Side-chain replacements in a nanobody designed against a Methanolobus protein

The target was a B12-binding N-terminal domain-containing protein from Methanolobus, possibly a single domain of it: MHISSLWTRDKSFKRTINMESEKPLFQKILHKARDSILNFDSNEAESAVREAVDAGMDPVDLIELGFIEGMKEIGDRYEKGDVPLLHIFAASRIMEKGLALLKSCANENKLDLKMFGNIAMNA

The starting binder was a nanobody (VHH): QLQLVESGGGLVQAGGSMRLSCAASGFISIQVMGWHRQAPGKQRELVAKIGAGLTDYDDSVKGRFTISRDNTKNTVYLQMNSLKVEDTAVYYCAAGTIRRLEPIEYWGQGTQVTVSS

The predicted pose of the binder on its target:
């Protein structure tokens, strides 16, 4: 027996939100957030934040799967000797700008960021 | 945790109308909301869903049921017109979210809709 779900395409449902359409959008936004850190691009970080809010992405996911992945990558490059320590500081500034905007956007949409865990503490 | 509270069910004569409401409380972004129903002795089935500015309906309710969403309240409505005895069921509100790229569904407790001939 198969029980229909909001997340699966049913044969009688043609134009619906499902995981096949939402996952690629979220992955694109997450990649943009990660790359903004690696490229020290504050405009791309802001764009990623606004797109995430517009798409209804969980802010914790944007931070953990996007921005933090970028910080991990730049850190790995530093440990290998591929980038100088100054790049860590540059990447950190981009993340700070992204998080500040994310907090501002969350307030505008009446989201309580404290309910999403550590956004304000360790980002 | 997302909590869903349905209201609006009850008894109605065939040919009548009824409006169901479902309010979502919580802090999680909700990608899709919708209604399922389960008639006595039958499987639960999706009736209608709404998300990303799109709506869709099971063929058995098209033209009679309308789903709508108040974007500011995370509240979904199901307007049911031209009701038939076959529409008698427990109606469940459902909400879909994505966490860590995984789909999650939340369910209400259900509200009885009874259509008498």
């Amino acid at each position: 027996m198969h029980i229909s779900s909001l997340w699966t395409r049913d044969k009688s449902f043609k134009r619906t939100i499902n995981m096949e359409s939402e996952k690629p959008l979220f992955q694109k936004i997450l990649h943009k957030a990660r790359d903004s850190i690696l490229n020290f691009d504050s405009n791309e970080a802001e764009s990623a934040v606004r797109e995430a809010v517009d798409a209804g992405m969980d802010p914790v996911d944007l931070i953990e799967l996007g921005f933090i992945e970028g910080m991990k990558e730049i850190g790995d490059r530093y440990e290998k000797g591929d980038v100088p320590l100054l790049h860590i500081f540059a990447a950190s500034r981009i993340m700070e700008k992204g998080l500040a905007l994310l907090k501002s956007c969350a307030n505008e949409n009446k989201l309580d960021l404290k309910m999403f865990g550590n956004i304000a503490m360790n980002a | 945790q997302l909590q869903l509270v349905e209201s609006g069910g009850g008894l109605v004569q065939a040919g009548g109308s009824m409006r169901l409401s479902c309010a979502a409380s919580g802090f999680i972004s909700i990608q899709v909301m919708g209604w399922h129903r389960q008639a006595p002795g039958k499987q639960r089935e999706l009736v209608a869903k709404i998300g990303a500015g799109l709506t869709d309906y099971d063929d058995s309710v098209k033209g009679r049921f309308t789903i709508s969403r108040d974007n500011t309240k995370n509240t979904v409505y199901l307007q049911m017109n031209s009701l038939k005895v076959e529409d008698t069921a427990v109606y469940y509100c459902a909400a879909g979210t994505i966490r860590r790229l995984e789909p999650i569904e939340y369910w209400g407790q259900g509200t009885q809709v009874t259509v008498s001939s």

The site comprised the target's N-terminal loop, including Leu6, Trp7, Phe13 and Ile17, a helical stretch from Met19 to Leu30, and an acidic region from Gly56 to Leu65, with Met115 nearby. Numbering is sequential along each chain and follows no antibody scheme. All structures and binding outcomes were computer predictions, not measurements. Each trial was built on and compared with the best design so far, called the incumbent.

Trial 1. Lysine 49 in the binder's CDR2 was changed to leucine. The lysine had hydrogen-bonded to the backbone of target Leu6, Thr8 and Ile17 and lain against Leu6, Phe13 and Thr16. The replacement greatly loosened the predicted grip, and no reliable pose emerged. Leucine cannot donate side-chain hydrogen bonds, so it probably left the target loop unanchored.

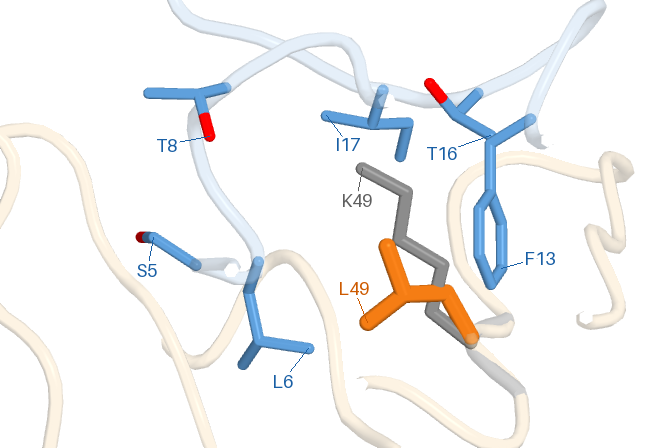
Binder lysine 49 to leucine, with the old side chain in gray, the new in orange, and target residues including Leu6, Thr8 and Phe13 in blue. Dashes in these pictures mark polar contacts in a single prediction; some don't hold up in repeat predictions, and the text doesn't count them.

Trial 2. Glutamine 31 to leucine in CDR1 was paired with glutamate 105 to histidine in CDR3. Both original residues had touched target Trp7; Gln31 had also hydrogen-bonded to the target's Gly56 backbone, and Glu105 to its Ser5 and Leu6. The computed verdict was strongly destabilizing for binding. The binder could not be placed with confidence, perhaps because hydrogen bonds were lost at either position.

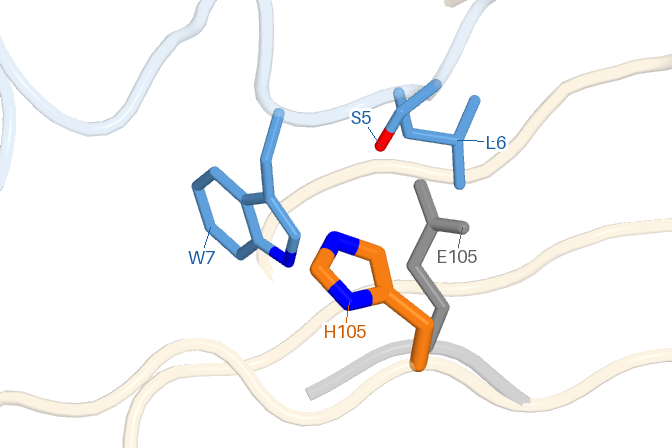
Binder glutamate 105 to histidine, with target Ser5, Leu6 and Trp7.

Trial 3. CDR1 received isoleucine 28 to leucine and valine 32 to isoleucine. Ile28 had made no lasting contact, whereas Val32 had rested on target Leu6, Trp7 and Ile17. With both replacements, the complex was predicted to be more stable, and this variant became the incumbent. Leu28 reached target Asp58, Pro59 and Met115, Ile32 kept the valine's partners, and binder Gln31 gained target Ile17 as several other contacts came and went. Better nonpolar packing was a plausible cause, although neither replacement could be credited alone.

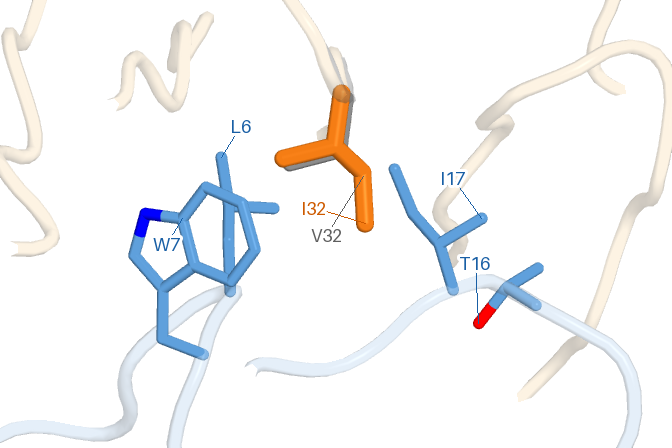
Binder valine 32 to isoleucine, with target Leu6, Trp7, Thr16 and Ile17.

Trial 4. Aspartate 56 to isoleucine in CDR2 accompanied proline 103 to tyrosine in CDR3. Asp56 had hydrogen-bonded to the backbone of target Lys14 and Arg15, and Pro103 had sat against target Trp7 and Met19. Modeling suggested that the pair bound far more loosely than the incumbent. No dependable pose was found. Isoleucine cannot accept those hydrogen bonds, and tyrosine exchanges proline's rigidity for bulk, so either could have been responsible.

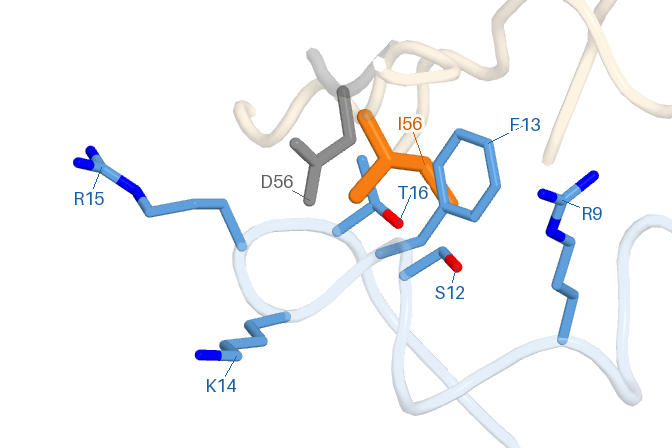
Binder aspartate 56 to isoleucine, with target Phe13, Lys14, Arg15 and Thr16.

Trial 5. Glutamine 31 to lysine was combined with leucine 54 to isoleucine in CDR2. Gln31 had contacted target Trp7, Ile17 and the Gly56 backbone, while Leu54 had lain along target Arg15 and Thr16. The binder was expected to bind much less tightly. Its placement was uncertain, so contacts could not distinguish the effect of added charge from that of altered branching.

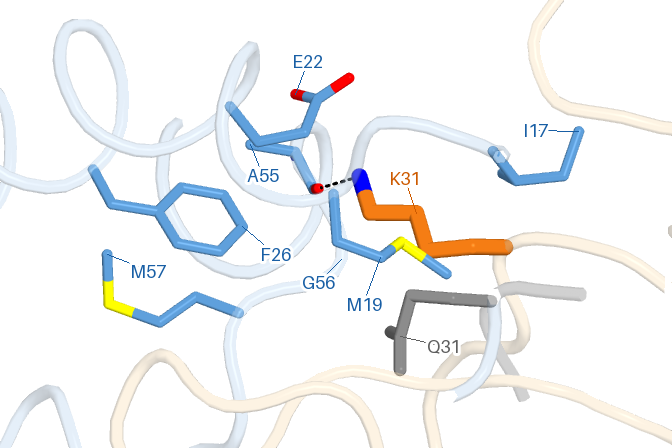
Binder glutamine 31 to lysine, with target Ile17, Glu22, Phe26 and Gly56.

Trial 6. Isoleucine 98 in CDR3, which had nestled among target Trp7, Met19, Glu22 and Phe26, was changed to phenylalanine. The modeled grip was thereby loosened sharply. Phe98 nevertheless kept those partners and added target Lys23. Elsewhere, binder Ser29 and His36 gained hydrogen bonds, while Gln31 lost its packing against target Ile17, and Leu54 and Asp56 lost theirs against target Arg15. The larger ring may have nudged the other loops out of place, but the contacts did not fully explain the loss.

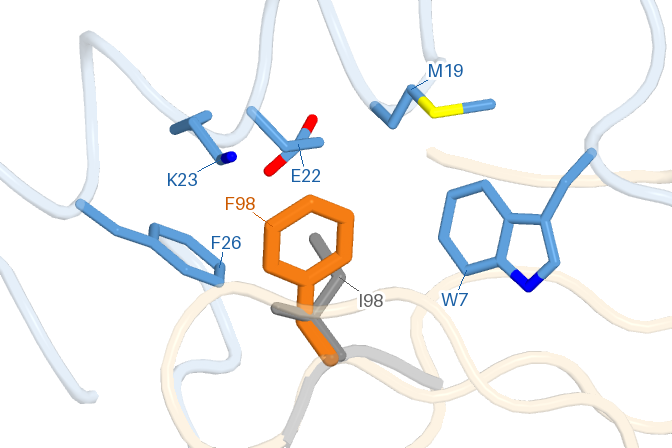
Binder isoleucine 98 to phenylalanine, with target Trp7, Met19, Glu22, Lys23 and Phe26.

Trial 7. Lysine 49 to arginine was made together with leucine 101 to valine in CDR3. Lys49 had hydrogen-bonded to the target's Leu6 backbone, and Leu101 had covered target Phe26, Gln27 and Leu30. The predicted effect on binding was severely destabilizing, with no trustworthy pose. Arginine kept the charge but may have fitted the loop poorly, or the shorter valine may have fallen short of the helix.

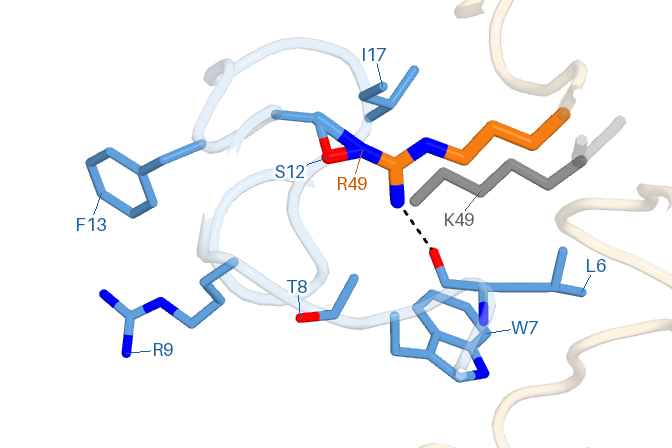
Binder lysine 49 to arginine, with target Leu6, Thr8, Phe13 and Ile17.

Trial 8. Alanine 52 in CDR2, which had only grazed target Ile17, was changed to tyrosine. Once the binder acquired this replacement, the computed complex was far less stable. No clear pose remained to explain why, although the position may have lacked room for an aromatic ring.

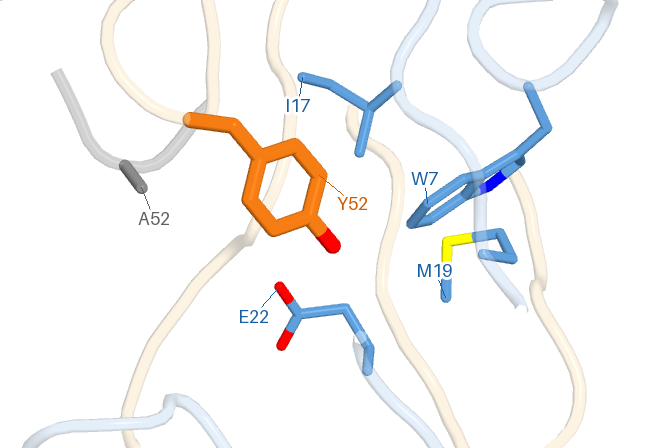
Binder alanine 52 to tyrosine, with target Trp7, Ile17, Met19 and Glu22.

Trial 9. Isoleucine 32, seated on target Leu6, Trp7 and Ile17, was changed to tryptophan. The modeled complex indicated much looser binding than the incumbent's. The pose shifted, Trp32 retained only target Ile17, and binder Gln31 lost target Trp7 and Ile17. The indole was probably too large for this hydrophobic cluster.

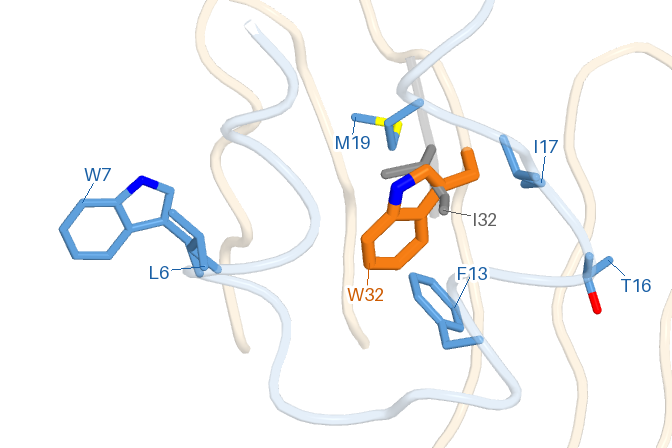
Binder isoleucine 32 to tryptophan, with target Leu6, Trp7, Phe13 and Ile17.

Trial 10. Glutamine 31 to valine was paired with aspartate 58 to tyrosine in the binder's CDR2. Gln31 had bridged target Trp7, Ile17 and Gly56, whereas binder Asp58 had merely brushed target Phe13. With these replacements, the binder was expected to bind far less tightly. It had no settled pose. Valine cannot make glutamine's side-chain hydrogen bond, but the tyrosine may also have contributed.

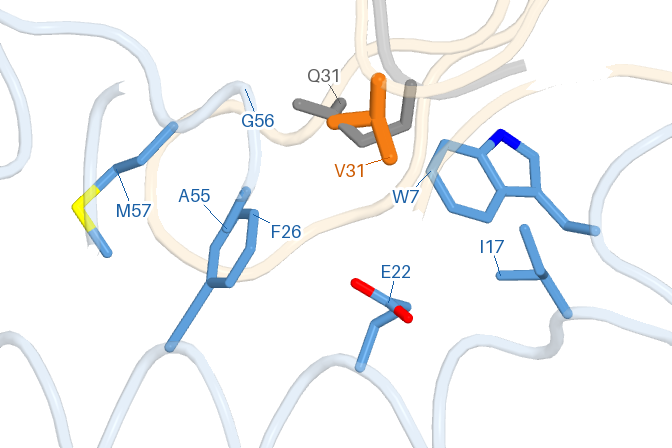
Binder glutamine 31 to valine, with target Trp7, Ile17, Phe26 and Gly56.

Trial 11. The replacements were aspartate 56 to leucine and glutamate 105 to leucine. Both acids had hydrogen-bonded to the target backbone, the first at Lys14 and Arg15 and the second at Leu6. The predicted grip was loosened. In a shifted pose, Leu56 made no consistent contact, Leu105 moved to target Phe13, and binder Ile32 lost target Leu6. One or both carboxylates had probably helped to hold the target loop in register.

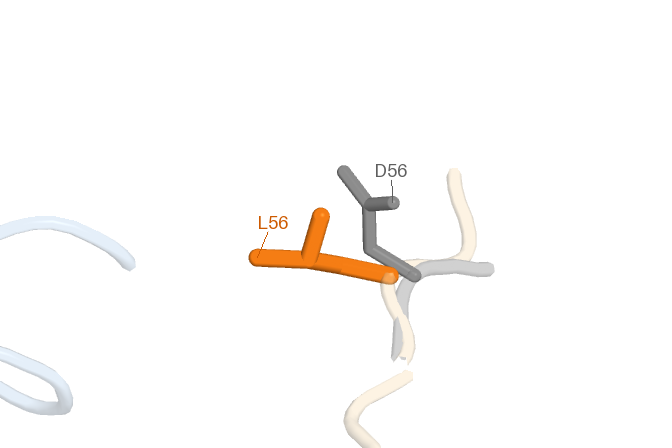
Close-up of binder aspartate 56 to leucine.

Trial 12. CDR3 received alanine 95 to leucine and arginine 100 to lysine. Ala95 had made marginal contact with target Leu6. Arg100 had formed a salt bridge with target Glu64, touched Leu65 and hydrogen-bonded through its own backbone to Asp61. The pair was computed to be strongly destabilizing for binding and gave no reliable pose. Crowding at position 95 and loss of arginine's broad guanidinium group were both possible causes.

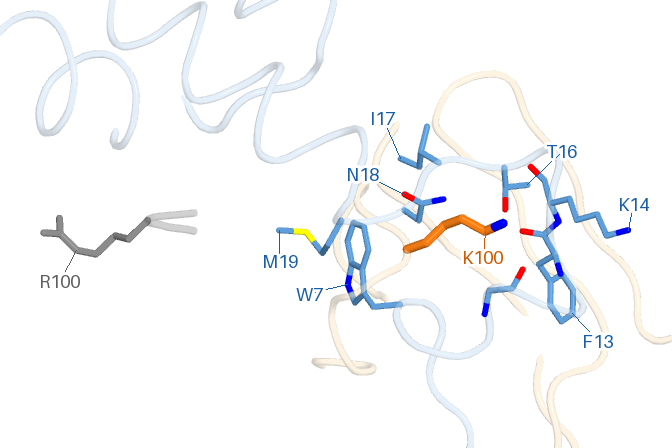
Binder arginine 100 to lysine, with target residues including Trp7, Phe13, Ile17 and Met19.

Trial 13. Binder aspartate 58, at the fringe of target Phe13, was changed to leucine. The resulting complex was predicted to be less stable. Leu58 still hardly reached Phe13, and other binder residues lost packing against target Arg15, Thr16 and Ile17. The added hydrophobicity apparently gained nothing, and the aspartate may have supported CDR2 indirectly.

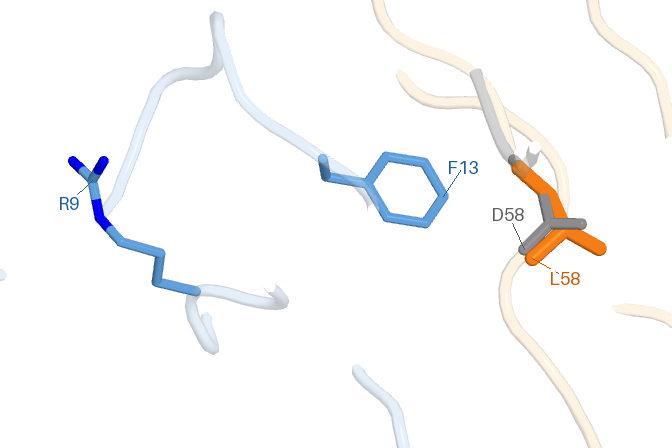
Binder aspartate 58 to leucine, with target Arg9 and Phe13.

Trial 14. Serine 29 to phenylalanine in CDR1 accompanied isoleucine 104 to methionine in CDR3. Ser29 had hydrogen-bonded to the target's Gly56 backbone, and the backbone of Ile104 to target Trp7. Modeling suggested far looser binding than the incumbent's, without a well-defined pose. Methionine could in principle keep a backbone bond, which made the bulky phenylalanine a plausible cause, but the two were not tested separately.

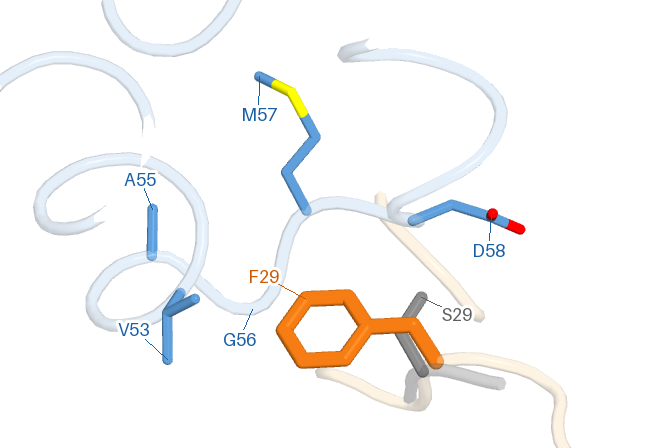
Binder serine 29 to phenylalanine, with target Ala55, Gly56, Met57 and Asp58.

Trial 15. Leucine 28 to isoleucine, a return to the starting residue, was combined with glycine 96 to leucine in CDR3. Leu28 had rested on target Asp58, Pro59 and Met115, and Gly96 had skimmed target Leu6 and Trp7. The binder was expected to bind much less tightly and could not be reliably positioned. Because the starting design had accommodated Ile28, crowding at position 96 was suspected, though not established.

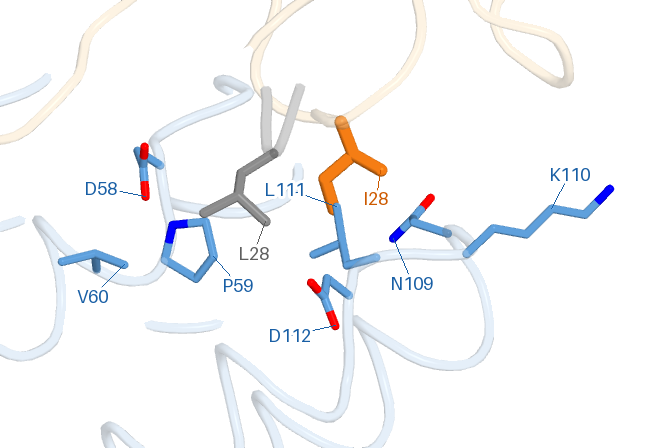
Binder leucine 28 to isoleucine, with target Asp58, Pro59, Val60 and Leu111.

Trial 16. CDR3 received arginine 99 to phenylalanine and arginine 100 to leucine. Arg99 had formed salt bridges with target Asp61 and Glu64, and Arg100 with Glu64. The computed grip was thereby greatly loosened, and no credible pose remained. Removing both positive charges probably left the target's acidic patch without partners.

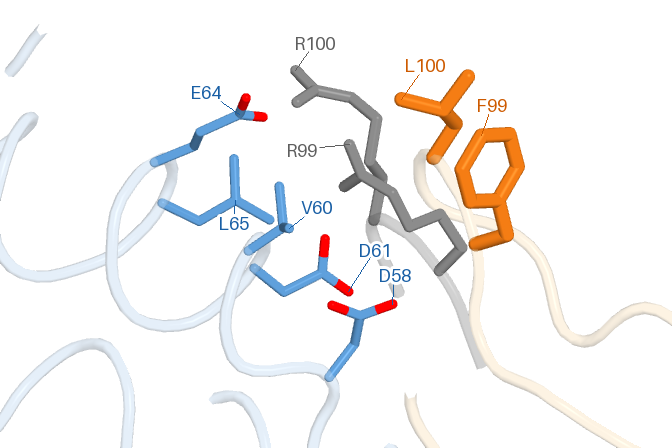
Binder arginine 99 to phenylalanine and arginine 100 to leucine, with target Asp58, Asp61, Glu64 and Leu65.

Trial 17. Isoleucine 32, in contact with target Leu6, Trp7 and Ile17, was changed to leucine. The predicted verdict was stabilizing for binding, and the variant became the incumbent. Leu32 kept the same partners, and binder framework residue Leu46 gained target Leu6. Since the two side chains are isomers, the benefit probably came from shape, with leucine branching farther from the backbone.

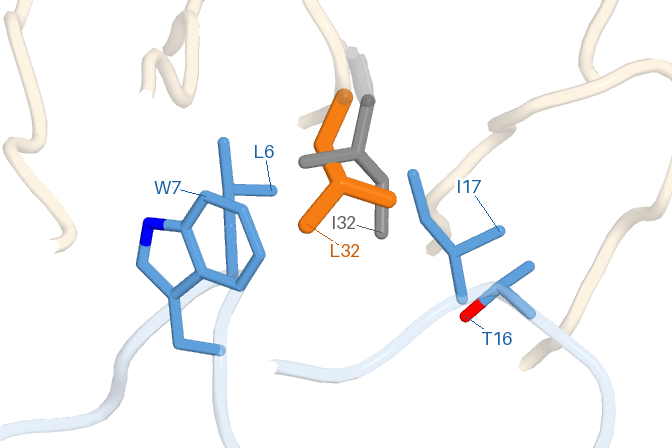
Binder isoleucine 32 to leucine, with target Leu6, Trp7, Thr16 and Ile17.

The best design came from trial 17 and differed from the start by isoleucine 28 to leucine and valine 32 to leucine. It was predicted to bind far better than the starting design, through a confidently modeled interface. Its sequence was: QLQLVESGGGLVQAGGSMRLSCAASGFLSIQLMGWHRQAPGKQRELVAKIGAGLTDYDDSVKGRFTISRDNTKNTVYLQMNSLKVEDTAVYYCAAGTIRRLEPIEYWGQGTQVTVSS

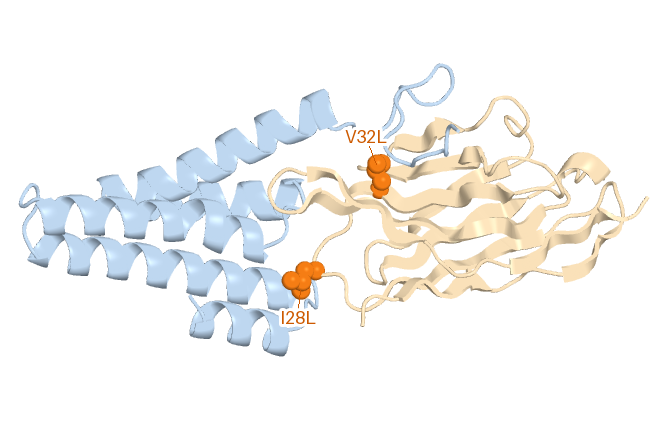
The final complex, with the target in pale blue, the binder in pale orange and the side chains that differ from the start as orange spheres.

Overall, the predictions favored medium-sized aliphatic side chains on the target's hydrophobic surfaces. Leucine was the best residue tried at binder position 32, against target Leu6, Trp7 and Ile17, and isoleucine was preferred to phenylalanine at position 98. Binder Leu28, Leu101 and Pro103 extended this packing, although none was varied alone.

The predictions also favored polar partners for the target's exposed loop backbone, most clearly binder Lys49. Paired replacements gave less direct support for keeping binder Ser29, Gln31, Asp56 and Glu105 in that role, and Arg99 and Arg100 opposite the acidic patch. They argued against exchanging these polar anchors for hydrophobic residues. Single replacements argued against aromatic bulk at binder positions 32, 52 and 98, and against assuming that lightly engaged residues, such as binder Ala52 and Asp58, were free to change.